User: The target is a phage protein with this sequence: MTVRYYWGKPKDIIRWYLRGTLYLSAQSRQSYIEKTGADPGNLPRLLKLLDNLDELFDSVDTDSIAVLCLRYVELLSIAETTKRTGLLAYQITAKTGKVMKKAKEIIAKA
The starting binder is this nanobody: EVQLVESGGGLVKPGGSLRLSCAASGFLIRFLSMAWFRQAPGKEREFVSAIDNKGSTKYVDSVKGRFTISRDNAKNSLYLQMNSLRAEDTAVYYCAASFFFDGSEDDVYYWGQGTLVTVSS

The predicted pose of the binder on its target:
Amino acid sequence: MTVRYYWGKPKDIIRWYLRGTLYLSAQSRQSYIEKTGADPGNLPRLLKLLDNLDELFDSVDTDSIAVLCLRYVELLSIAETTKRTGLLAYQITAKTGKVMKKAKEIIAKA
Amino acid sequence: EVQLVESGGGLVKPGGSLRLSCAASGFLIRFLSMAWFRQAPGKEREFVSAIDNKGSTKYVDSVKGRFTISRDNAKNSLYLQMNSLRAEDTAVYYCAASFFFDGSEDDVYYWGQGTLVTVSS
Repeated sequence: MTVRYYWGKPKDIIRWYLRGTLYLSAQSRQSYIEKTGADPGNLPRLLKLLDNLDELFDSVDTDSIAVLCLRYVELLSIAETTKRTGLLAYQITAKTGKVMKKAKEIIAKA
Repeated sequence: EVQLVESGGGLVKPGGSLRLSCAASGFLIRFLSMAWFRQAPGKEREFVSAIDNKGSTKYVDSVKGRFTISRDNAKNSLYLQMNSLRAEDTAVYYCAASFFFDGSEDDVYYWGQGTLVTVSS
């Protein structure tokens, strides 16, 4: 089986992760397998991705999580995020850059 | 679709207790700050209590010691245990969710429809 962009764009996967959509998808797939005996997706691969993302995000502080959600789930601009949080633009970049780089690496390996 | 649905409201005598619940669907509350607001007839909606994604809580002074906010991420739900209820607690109680929350309702991204609490003899 050839897998090109198995998960899709990293930004989209991170957005879905932060909203909980990947976890809800995993729950839905588990239900389907229990009812039918079939796994049409690769649930073990999804669960491993979730475990790795959980490990990363469990280490991230509350303020950085909030900024990540504003920037990548709600898609606020840096300017809008500074206005909402009172943080300076470089602080927004500093809180998100390292985490996003690590998250993209995790998604690429999955 | 994203929904917050409150339940547990009702009529209770002064000094009584109620437990409000808020069930989220279409998203997980894990990374969100969650809050309760309330609105009495003819008044502005006011902050009651909040709990952040790490479990840290805040309360308006008038409910401290009487109300307890909690969350259960596994059940994707938010709760408010209300004890020692007073007539002044009569209001529609709203569940609220935000990614960043400093106590203002302007920060709220998702609202529930509300559940009525009436404290009356």
Where do they meet?

Advisor: The site is mostly helical, with hydrophobic target residues such as L18, F57, I65 and L70 alongside charged ones such as D54, D58, E74 and R84. The binder reaches it with L28, R30 and F31 in CDR1 and F99, F100 and Y109 in CDR3. Numbering runs sequentially along each chain, without an antibody scheme. All structures and outcomes here are computed predictions, and none is an experimental measurement.

User: What does the binder replacement F100->R do?

Advisor: It is predicted to be helpful, and this candidate becomes the best design so far. F100 rests against the target's A66, L70 and T85, whereas arginine forms a salt bridge with D63 and a hydrogen bond to the T85 backbone. This spot may reward a side chain able to reach polar partners.

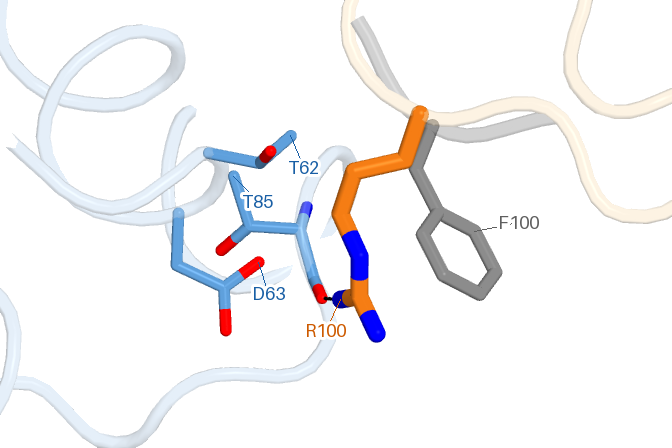
F100->R, with the old binder overlaid on the new pose, the old side chain gray, the new one orange and target T62, D63 and T85 blue. Throughout, dashed lines are the polar contacts of just the one model drawn; the text goes by what most predictions agree on, which may be fewer bonds.

User: With R100 in place, what about Y109->F in CDR3?

Advisor: This is predicted to destabilize the complex, so Y109 stays. Tyrosine lies against target L70, E74 and R84, while the phenylalanine candidate cannot be placed reliably. Tyrosine's hydroxyl may suit those charged neighbors, although it makes no hydrogen bond to them in the best design so far.

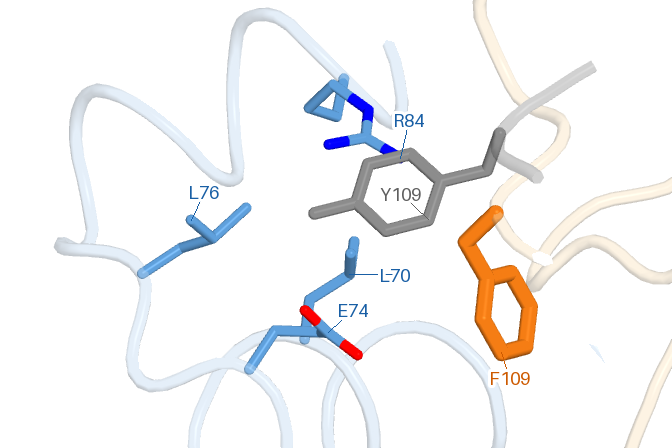
Y109->F beside target L70, E74 and R84.

User: How does L28->T in CDR1 fare?

Advisor: It is predicted to be very harmful and is dropped. L28 nestles against target L18, G20 and Y23, with a hydrogen bond between its backbone and that of L18. Threonine yields no dependable binding geometry, perhaps because it is too short and polar for this patch.

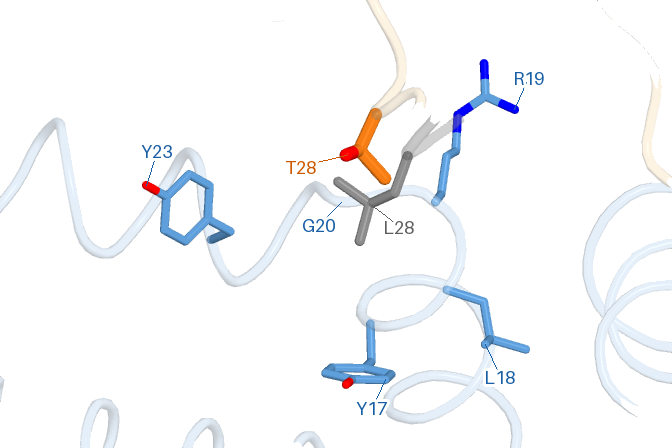
L28->T with target L18, G20 and Y23.

User: And F31->R, in the same loop?

Advisor: Strong destabilization is predicted, so F31 remains. Its ring sits among target Y17, L18, F57 and I65. The arginine candidate has no trustworthy placement, plausibly because burying a charge among these hydrophobic residues is costly.

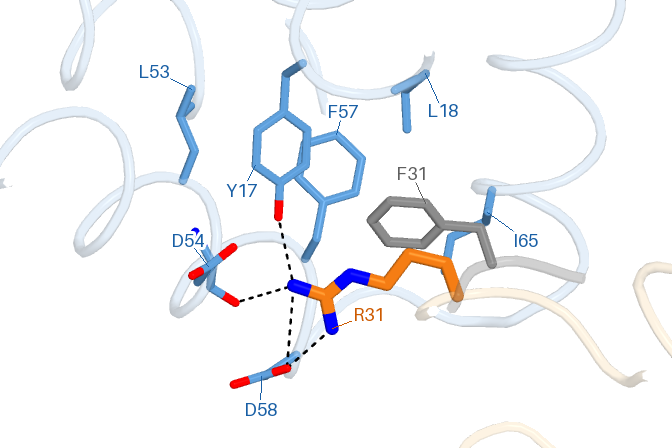
F31->R among target Y17, L18, F57 and I65.

User: What happens with R30->Y next door?

Advisor: That replacement is predicted to be very harmful and is not kept. R30 forms salt bridges with target D54 and D58, and hydrogen bonds to Y17 and the D54 backbone. With tyrosine the pose is uncertain, and the likely cause is the loss of a positive charge facing these aspartates.

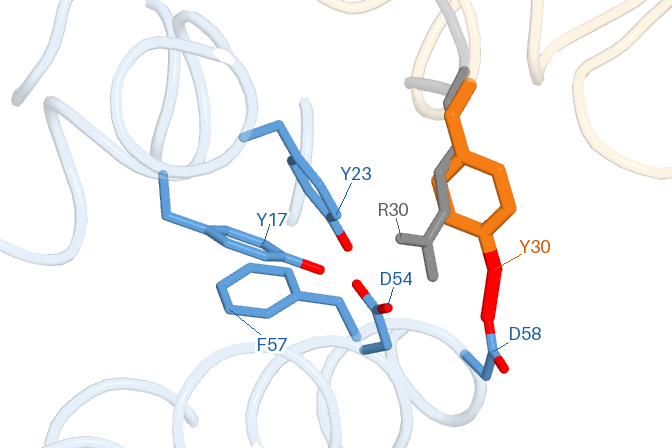
R30->Y near target Y17, D54 and D58.

User: What about L28->I?

Advisor: It is predicted to be harmful, though less so than threonine, and leucine stays. Whether isoleucine keeps the contacts with target L18, G20 and Y23 is unclear, since the pose is unreliable. Isoleucine and threonine both branch next to the backbone, which suggests that shape matters here as well as hydrophobicity.

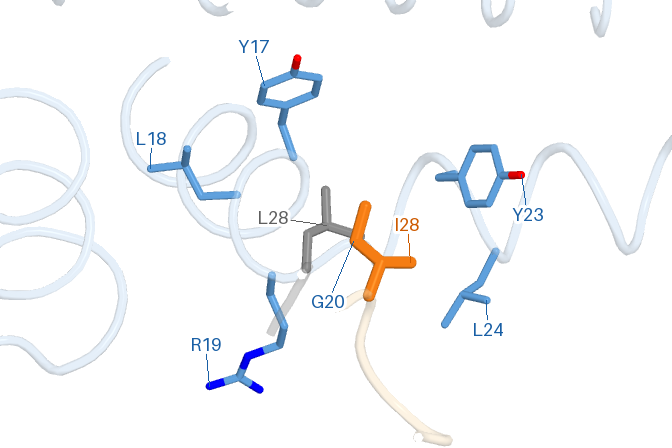
L28->I alongside target L18, G20 and Y23.

User: Suppose R30->A and R100->K are made together?

Advisor: The pair is predicted to destabilize the complex greatly, so both arginines remain. No clear binding arrangement emerges. Alanine cannot reproduce R30's salt bridges to target D54 and D58, and lysine, though still positive, may not span target D63 and T85 as R100 does. Their shares of the loss cannot be separated.

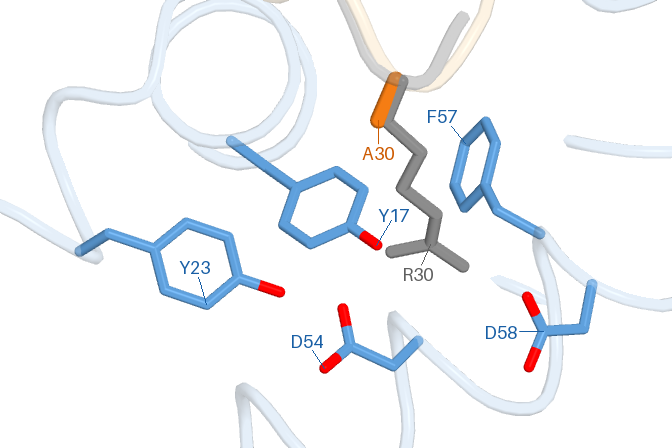
R30->A overlaid on the earlier design's pose, with target Y17, D54 and D58.

User: How does F31->M compare with the best design so far?

Advisor: The prediction is that it is very harmful, and it is set aside. Methionine is hydrophobic, yet the candidate cannot be positioned with confidence. A flexible chain probably substitutes poorly for a broad, flat ring against target Y17, L18, F57 and I65.

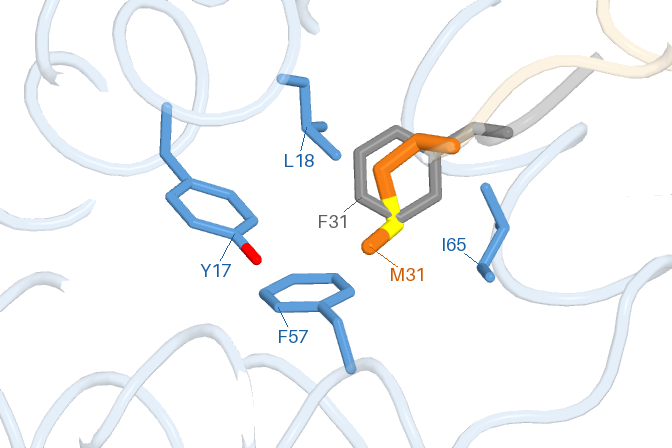
F31->M with target Y17, L18, F57 and I65.

User: And F31->D?

Advisor: This too is predicted to be strongly destabilizing, and F31 is retained. No convincing pose emerges. Aspartate would remove the ring from the same hydrophobic pocket and bring a negative charge near the target's own aspartates, both presumably unfavorable.

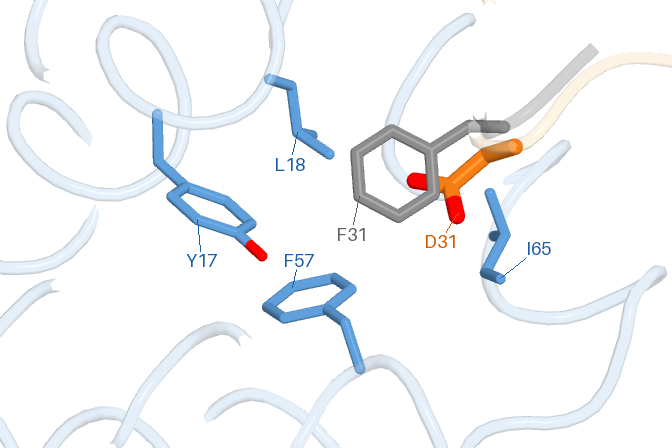
F31->D overlaid on the earlier design's pose, amid target Y17, L18, F57 and I65.

User: What does D102->R in CDR3 do?

Advisor: It is predicted to stabilize the complex and is carried forward. D102 has no consistent contact with the target, and arginine only grazes target R84 and T85. Elsewhere, binder F99 gains contact with target E74 as binder Y110 loses it. These small shifts do not clearly explain the gain.

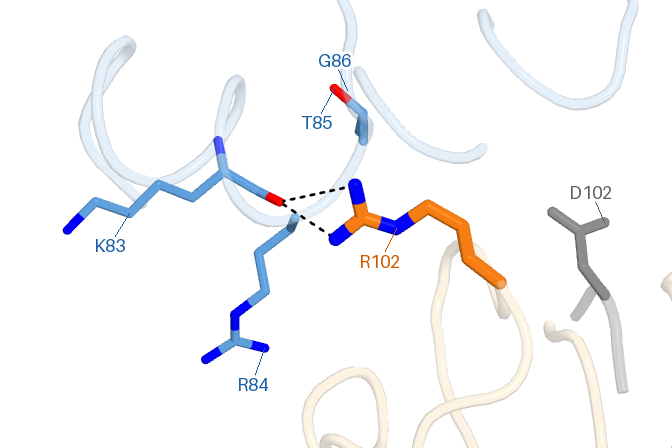
D102->R near target K83, R84, T85 and G86.

User: On that background, what about F99->Y with R100->Y?

Advisor: Together they are predicted to be helpful, giving a new best design so far. Y99 keeps the ring contacts with target C69, L70 and E74, loses A66, and adds a hydrogen bond to E74. Y100 gives up arginine's salt bridge and hydrogen bond, lying instead against target D63, A66 and T85. Binder L28, K54 and R102 also gain hydrogen bonds to the target backbone, while R30 loses its own. The new polar contacts may outweigh the losses, but neither replacement can take the credit alone.

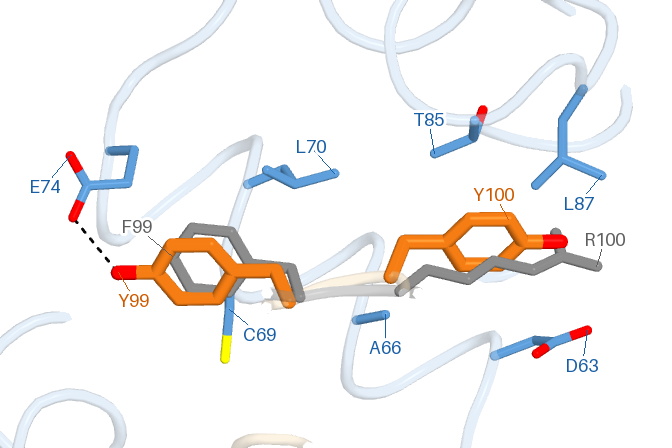
F99->Y and R100->Y with target D63, A66, C69, L70, E74 and T85.

User: What is the effect of N53->H in CDR2?

Advisor: It is predicted to be harmless but no real improvement, so N53 stays. Both side chains hydrogen-bond to target T62. Histidine adds packing against T62 and I65, possibly offset by binder K54 losing its hydrogen bond to the target's D58 backbone.

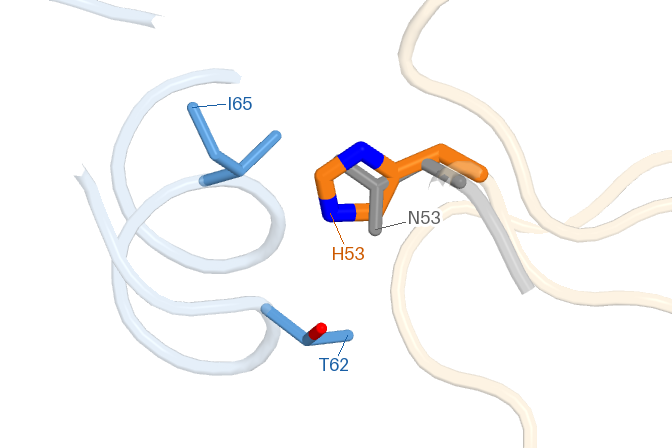
N53->H beside target T62 and I65.

User: And Y99->M?

Advisor: Predicted stability is about unchanged, and the candidate is not adopted. Methionine still covers target C69, L70 and E74 and also reaches V73, but lacks the hydrogen bond to E74. Hydrophobic contact seems able to compensate, so a ring appears optional here.

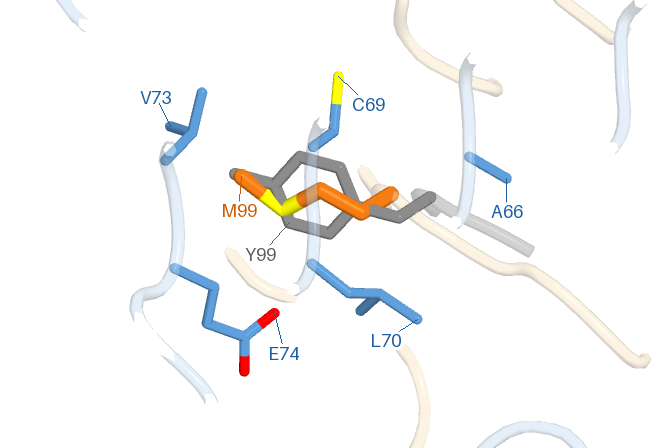
Y99->M with target C69, L70, V73 and E74.

User: What comes of pairing F31->D with Y100->L?

Advisor: The combination is predicted to be very harmful, so neither replacement is kept. F31 fills the pocket of target Y17, L18, F57 and I65, and Y100 lies against target D63, A66 and T85, but this candidate's placement is too uncertain to assign contacts. F31->D alone brings a large predicted loss and could account for this one, leaving leucine's effect unknown.

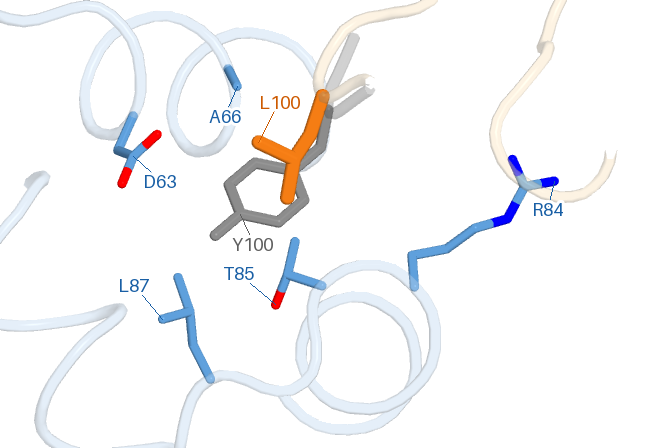
Y100->L overlaid on the earlier design's pose, with target D63, A66, R84 and T85.

User: How about Y99->H combined with Y109->N?

Advisor: This candidate is predicted to stabilize the complex, and both replacements are kept. H99 lets go of target L70 but still touches C69 and hydrogen-bonds to E74. N109 trades tyrosine's packing against target E74 and R84 for a hydrogen bond to E74. The backbones of binder Y100 and D107 gain hydrogen bonds to target R84, while binder R102 and Y110 lose theirs to target T85 and E74, respectively. Smaller polar side chains may let CDR3 settle differently, though their separate effects are unknown.

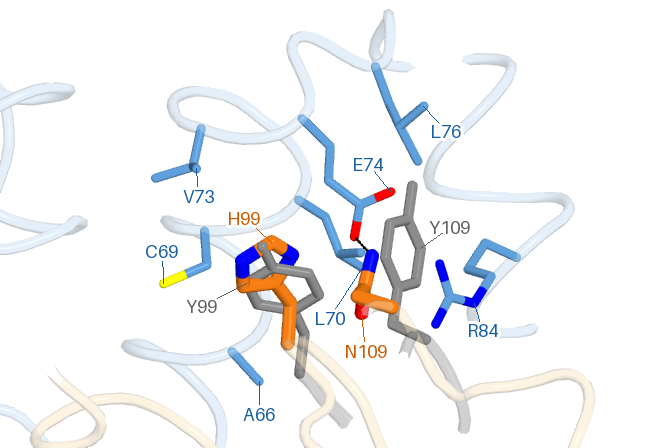
Y99->H and Y109->N with target C69, L70, E74 and R84.

User: What does D52->N in CDR2 change?

Advisor: It is predicted to be harmless, with no clear gain, so D52 stays. Aspartate rests against target T62, which asparagine only brushes, and binder K54 loses a hydrogen bond to the target's V60 backbone. The negative charge here seems to matter little.

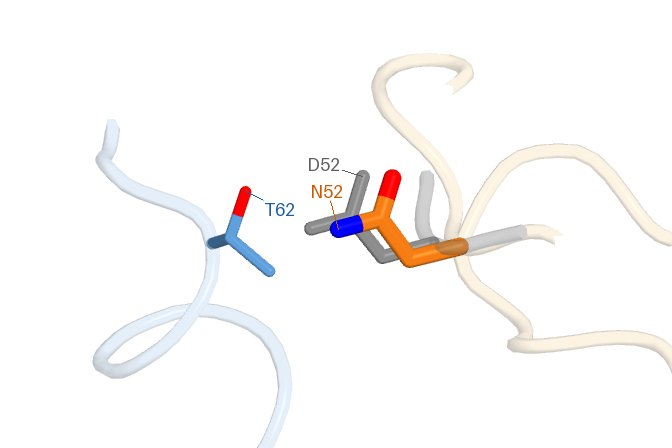
D52->N beside target T62.

User: Which design comes out best overall?

Advisor: It carries F99->H, F100->Y, D102->R and Y109->N relative to the start, and is predicted to form a far more stable complex, with a confidently modelled interface. Its sequence is: EVQLVESGGGLVKPGGSLRLSCAASGFLIRFLSMAWFRQAPGKEREFVSAIDNKGSTKYVDSVKGRFTISRDNAKNSLYLQMNSLRAEDTAVYYCAASHYFRGSEDDVNYWGQGTLVTVSS

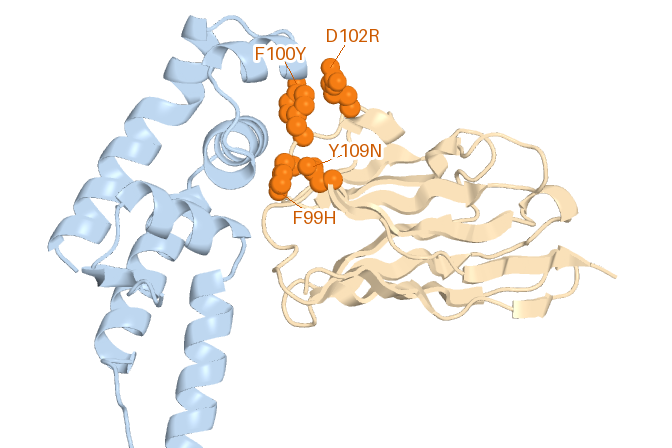
The whole final complex, with the target pale blue, the binder pale orange and the side chains that differ from the start as orange spheres.

User: What does this target want from a binder?

Advisor: The predictions favor three anchors in CDR1: leucine at 28 against target G20 and Y23, arginine at 30 facing target D54 and D58, and phenylalanine at 31 among target Y17, L18, F57 and I65. They argue against branching next to the backbone at 28, losing the positive charge at 30, and putting a charged or flexible chain at 31.

CDR3 has more latitude. The favored combination has hydrogen-bonding side chains at 99 and 109 facing target E74, tyrosine at 100 against target A66, L70, R84 and T85, and arginine rather than aspartate at 102. Methionine does about as well as tyrosine at 99, whereas phenylalanine at 109 is disfavored. In CDR2, near target T62, the predictions show little preference between the side chains compared at 52 and 53.